# Designing a minibinder for mouse NFAT activation molecule 1

Our target is the Ig-like V-type domain of mouse NFAT activation molecule 1.

Target sequence: LPIMVSLANTDVFFSCRIEDFTRLQRDLPVKLFHTDIHGRRRWEKQINCQHRPGMENHTRDCMVKLSQANTSATGIYYFIVEGEETYQSDGVVILVR

Starting binder: MEDESGFFLSVLDGNTVYIFRYRSREELREVYRKIRALMRRNGFPEEVQRQLERKYRELLRRR

This is the structural model for those sequences.
Amino acid sequence: LPIMVSLANTDVFFSCRIEDFTRLQRDLPVKLFHTDIHGRRRWEKQINCQHRPGMENHTRDCMVKLSQANTSATGIYYFIVEGEETYQSDGVVILVR
Amino acid sequence: MEDESGFFLSVLDGNTVYIFRYRSREELREVYRKIRALMRRNGFPEEVQRQLERKYRELLRRR
């Protein structure tokens, strides 16, 4: 699993891109879910995503900024797409040192 | 996973998670082909393309 390493007290950026081939024209809510390195739940929050115009399929970009992250931000971040069932993405592993 | 919300798969490329949403298992092959073409056009690393292939093969094995 690739690990993204960042220095403490710097901004950390990562993102999600959703490519939609369904033609359902319904944007599902997206949450950011944070666990520690052992998979224990830390928090989750709803995030906003922006549409990208002119694409063959409906594309949304969800940019995450962790402002001046300290070592407590270390862990795994998942994007959760909430339809009738929830989908949890692959995780981004972030190490703040 | 099947519901009115569609189906999902994801891959990780650096600090970006790509999530692909599609309507049905019947469309999986066509969607996979489109995703492969998109990755090739945009110069995605081979490791990411292999990640997609592994997930596609896994989805084909399911029922």

Nothing here is measured in a lab: the structures are predicted, and each effect is judged by a computed score.

## The strands and the loop between them

We begin with N15G. The binder's N15, in a loop, rests against target M4 and F14 and hydrogen-bonds to the backbones of F13 and S15. This substitution is expected to reduce affinity, so the starting binder remains our working design. Glycine keeps only the backbone bond to target S15, which suggests that the asparagine side chain helps anchor the loop.

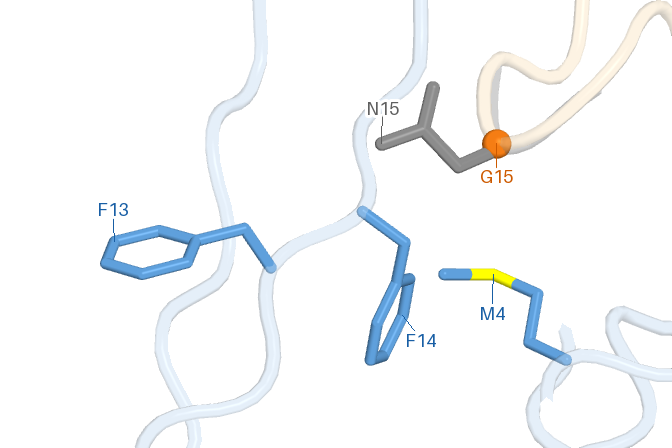
N15G beside target M4, F13 and F14, with the old side chain gray, the new residue orange and the target's residues blue. Each close-up shows one of several predicted models, with close polar atoms joined by dashes; only those that persist from model to model count as bonds in the text.

Next comes R21W, on the second strand. Binder R21 pairs its backbone with target E19 and F21, lies against T22 and L28, forms a salt bridge with D20 and hydrogen-bonds to the backbone of R26. By the score, the variant is far inferior. It cannot be placed reliably on the target, perhaps because tryptophan lacks arginine's charge and flexible reach.

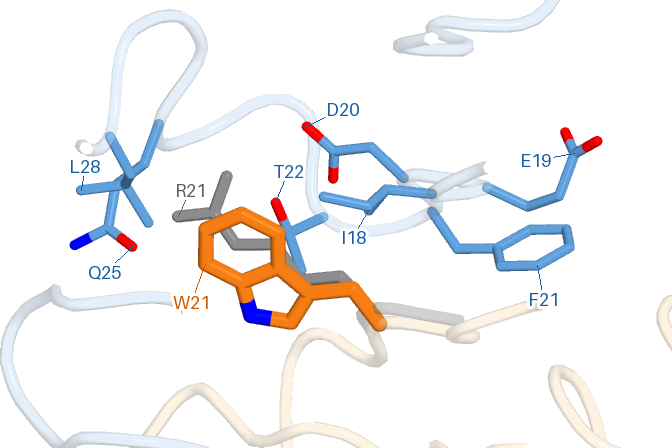
R21W among target E19, D20, F21, T22 and L28.

V11L enlarges a first-strand residue that only grazes target D90. Predicted affinity falls. Leucine grazes D90 too, so the contacts offer no explanation.

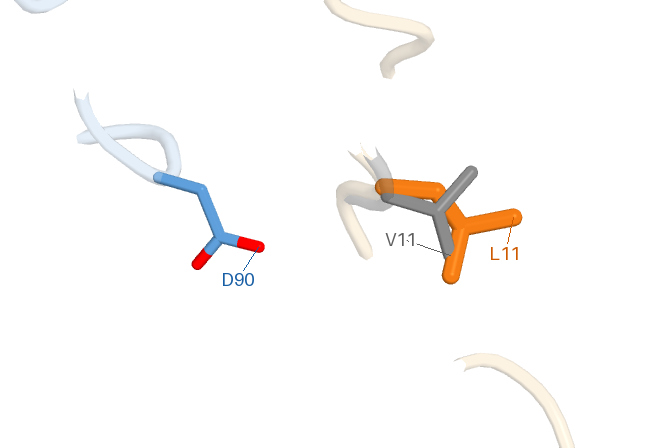
V11L next to target D90.

Now take N15L with R21Y, replacing the asparagine against target M4 and F14 and the arginine paired with target D20. Together they are expected to reduce affinity sharply, and no dependable binding arrangement emerges. Lost polar contacts at either site could be responsible.

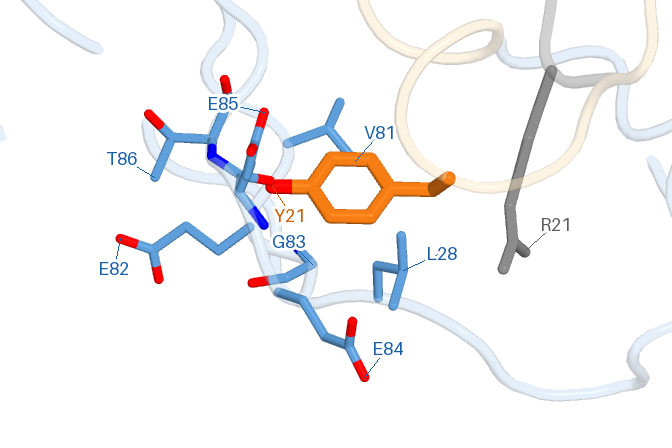
R21Y overlaid on the working design's pose, with target L28, V81 and E84.

In S10K, we change a first-strand serine that nestles against target Y87 and S89, hydrogen-bonding to Y87 and the backbone of D90. The result is much inferior by the score, with the binder's position uncertain. Although an aspartate is nearby, lysine may be too long for this close approach.

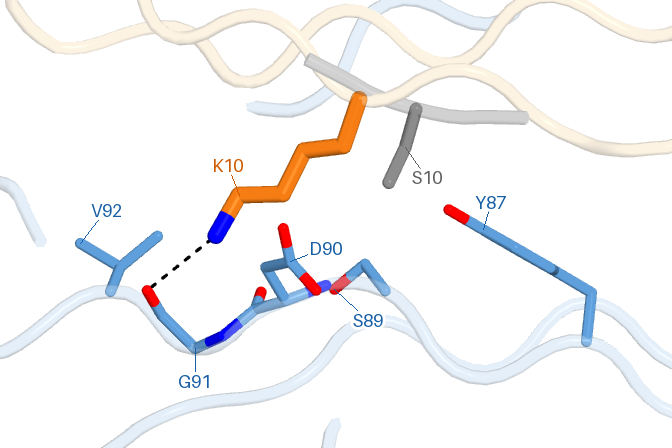
S10K with target Y87, S89 and D90.

## Around target E84, Y87 and D90

K55L takes us to the binder's second helix, where the lysine forms a salt bridge with target D90. A large loss of affinity is expected. The prediction settles on no clear complex; leucine cannot pair with aspartate, so that bridge probably matters.

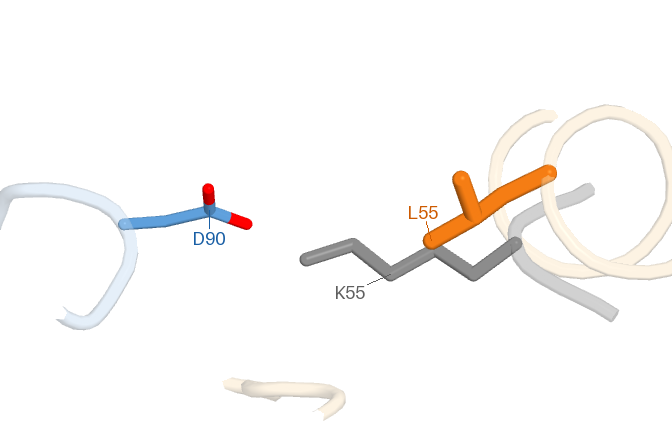
K55L and target D90.

The next variant combines I19R and Y22R. Binder I19 sits against target C16, I18, Y87 and S89 and pairs its backbone with R17 and E19, while binder Y22 just brushes target T22. This pair is far inferior by the score and yields no trustworthy placement. Burying a charge at position 19 is a plausible cost, though we cannot separate the two substitutions.

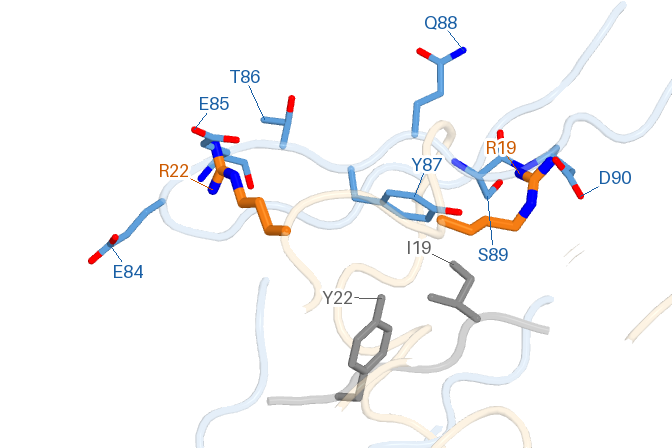
I19R and Y22R overlaid on the working design's pose, with target E84 through D90.

S5G removes a loop serine that hydrogen-bonds to the backbone of target E84. The score is essentially unchanged, and we keep the serine. Glycine makes only glancing contact with target L24 and L28, so that hydrogen bond seems dispensable.

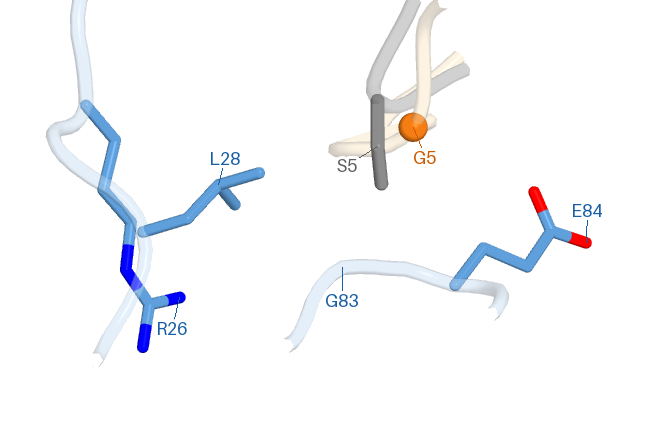
S5G near target R26, L28, G83 and E84.

With I19Q, the isoleucine against target C16, I18 and Y87 changes alone. Expected affinity drops steeply, and the binding geometry is unresolved. Glutamine is uncharged, so polarity alone may be enough to upset this largely nonpolar patch.

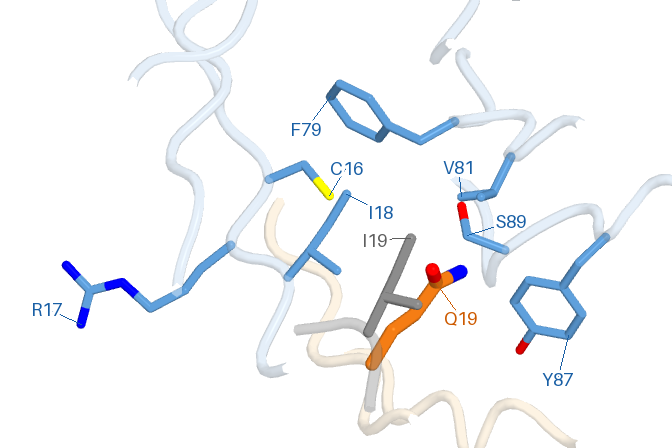
I19Q overlaid on the working design's pose, with target C16, I18, F79 and Y87.

L9Y alters a first-strand leucine that hardly reaches target Y87. The score puts it far below the working design. Tyrosine touches Y87 just as lightly, but elsewhere binder S5 loses its bond to target E84, and binder R21 loses its contacts with target R26 and L28. The larger ring may shift how the binder sits.

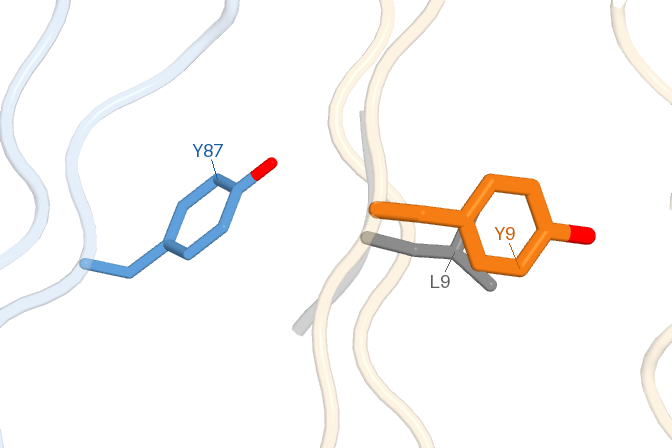
L9Y beside target Y87.

Consider E4R with S10W. Binder E4, in a loop, lies against the like-charged target E84, and binder S10 bonds to target Y87 and D90. The combination is expected to reduce affinity greatly, and its docking is uncertain. Tryptophan may crowd position 10, as we suspected of lysine, but the effect of E4R alone is unknown.

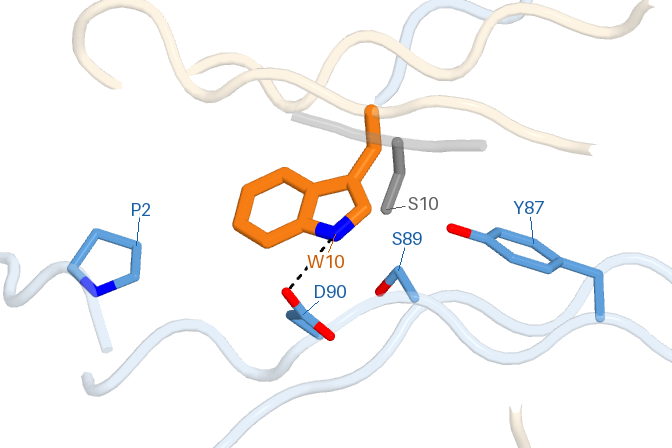
S10W among target P2, Y87, S89 and D90.

L9H with L38A replaces two binder leucines, one skimming target Y87 and the other, on the first helix, skimming target E19. This variant is greatly inferior by the score and has no well-defined bound position. Such faint contacts explain little; the leucines might instead support the binder's own fold.

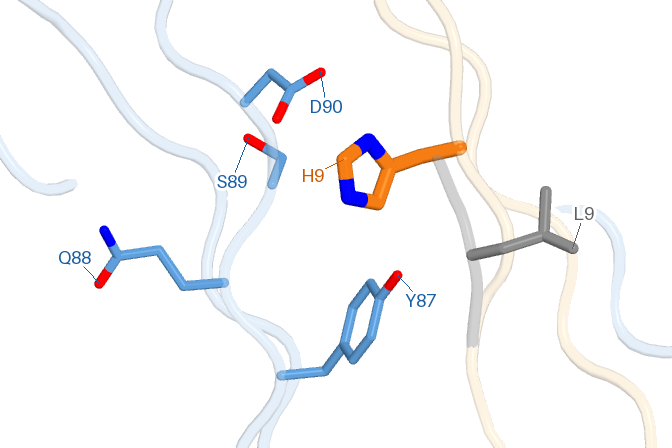
L9H alongside target Y87 through D90.

I19Y puts an aromatic ring where isoleucine meets target C16, I18, Y87 and S89. We can expect much lower affinity, and no convincing complex forms in the prediction. Taken with arginine and glutamine, tyrosine suggests that this site needs a side chain both compact and nonpolar.

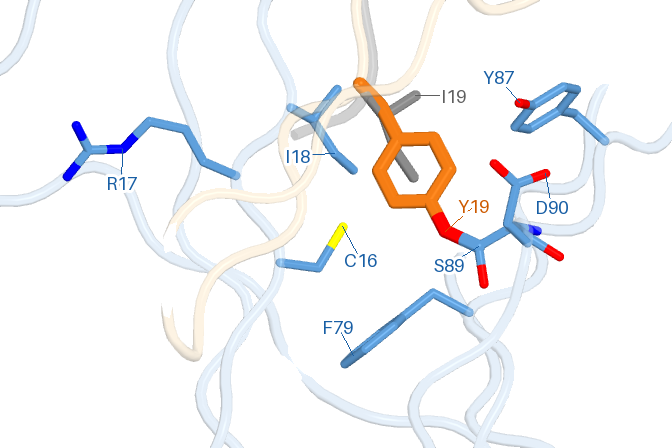
I19Y among target C16, I18, F79 and Y87.

## The helices and the neighbouring strands

Now R21M is paired with E27K. Binder R21 bridges to target D20, whereas binder E27, on the first helix, has no lasting target contact. By the score this is far inferior, and the binder's placement is unreliable. Methionine is flexible but neutral, so the missing charge is a suspect, although E27K may contribute.

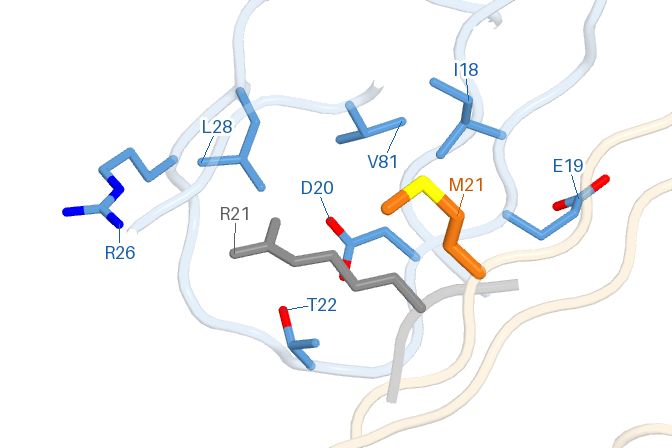
R21M overlaid on the working design's pose, with target D20, T22, R26 and L28.

Q51F changes a second-helix glutamine that lightly touches target D90. It is expected to reduce affinity. Phenylalanine finds no consistent partner on the target, and losing so faint a contact does not clearly explain the result.

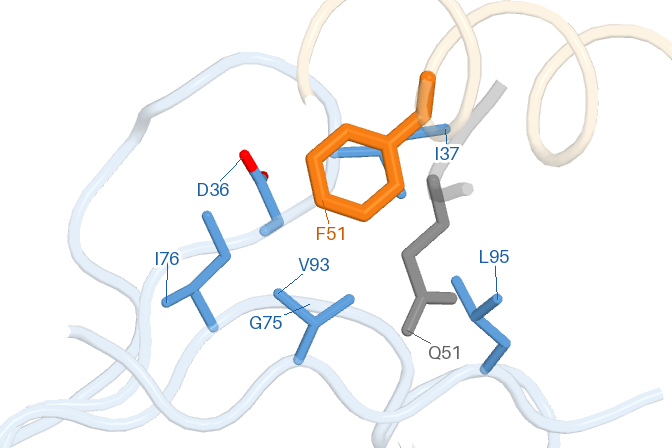
Q51F with the old binder overlaid on the new pose, showing target D36, I37, I76, V93 and L95.

E27Q and E30R replace two first-helix glutamates, neither in regular contact with the target. This variant is superior by the score and becomes the working design. Binder Q27 now rests on target F21 and hydrogen-bonds to its backbone, while binder R30 has no steady partner. Elsewhere, binder R21 gains contact with target L24, and binder I19 loses contact with target Y87. The new bond may help, as may a less negative binder facing an acidic stretch of target, but neither substitution can take the credit alone.

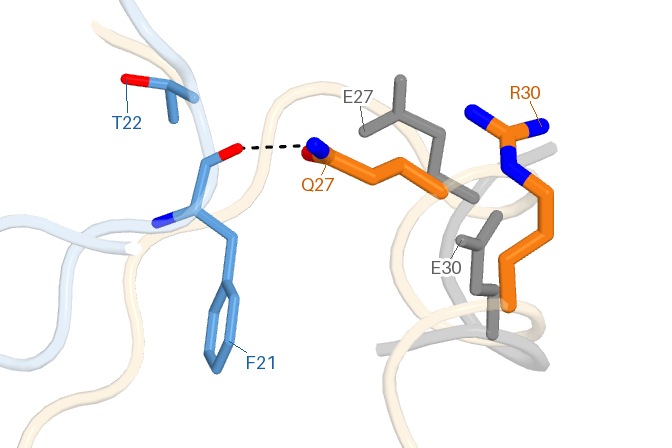
E27Q and E30R with target F21 and T22.

On this background, R21E replaces the arginine that bonds to target D20 and R26 and leans on T22, L24 and L28. Affinity is expected to fall a long way, and the complex is poorly defined. Glutamate probably repels target D20; like tryptophan, tyrosine and methionine, it cannot supply the positive charge.

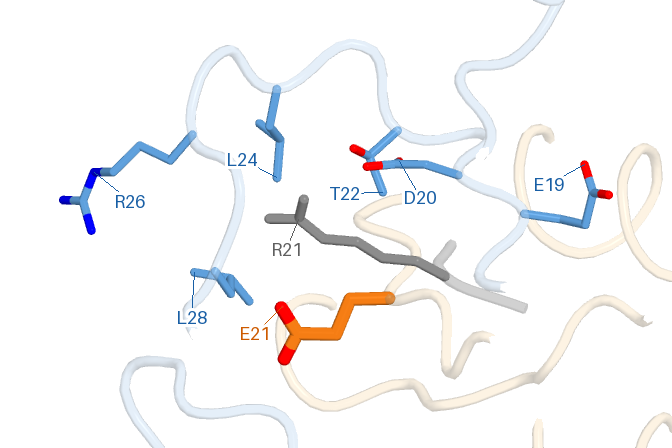
R21E overlaid on the working design's pose, with target E19, D20, T22 and R26.

L12Q changes a first-strand leucine in light contact with target P2, D90, G91 and V92. The substitution is expected to enhance affinity, and we carry it forward. Glutamine still brushes target P2, G91 and V92. Binder I19 regains target Y87, and binder F20 and F44 settle against target M55. Meanwhile, binder S10 and I19 lose their packing against target S89, and S10 loses its bond to target D90. The gain may therefore come from a small reseating of the binder.

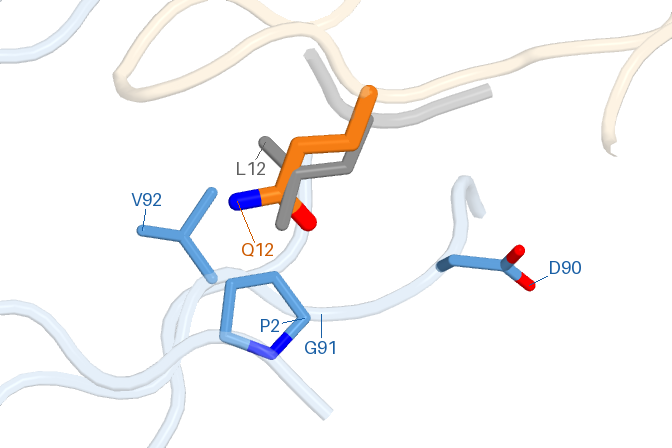
L12Q near target P2, D90, G91 and V92.

## The interface as a whole

The best design carries L12Q, E27Q and E30R, and by the score it is far superior to the start, with a confidently predicted interface.

Final binder: MEDESGFFLSVQDGNTVYIFRYRSREQLRRVYRKIRALMRRNGFPEEVQRQLERKYRELLRRR

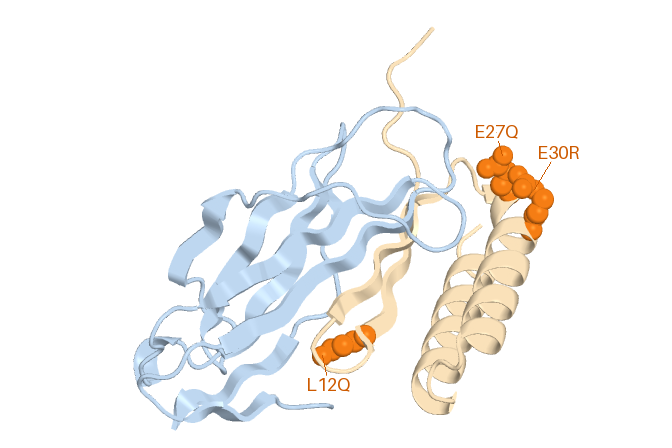
The whole final complex, with the target pale blue, the binder pale orange and the side chains that differ from the start as orange spheres.

So what does this target want? The predictions favor a binder whose residues 15 to 21 pair, backbone to backbone, with target S15 through F21. Along that stretch they favor asparagine at binder position 15, a compact hydrophobe such as isoleucine at 19, and arginine at 21 to meet target D20. Beside it, they favor a small hydrogen-bonding residue at binder position 10, against target Y87, and lysine at 55, opposite target D90. Binder V31, K34 and I35 also cover target F21 in the model, though no variant tests them.

The predicted gains come at the margins, from glutamine at binder position 12 and from glutamine at 27 together with arginine at 30. The predictions argue against bulk at position 10, polar or oversized side chains at 19, and removing the positive charge at 21 or 55. They also favor keeping binder L9, V11 and Q51, since even a residue that scarcely meets the target can be costly to replace.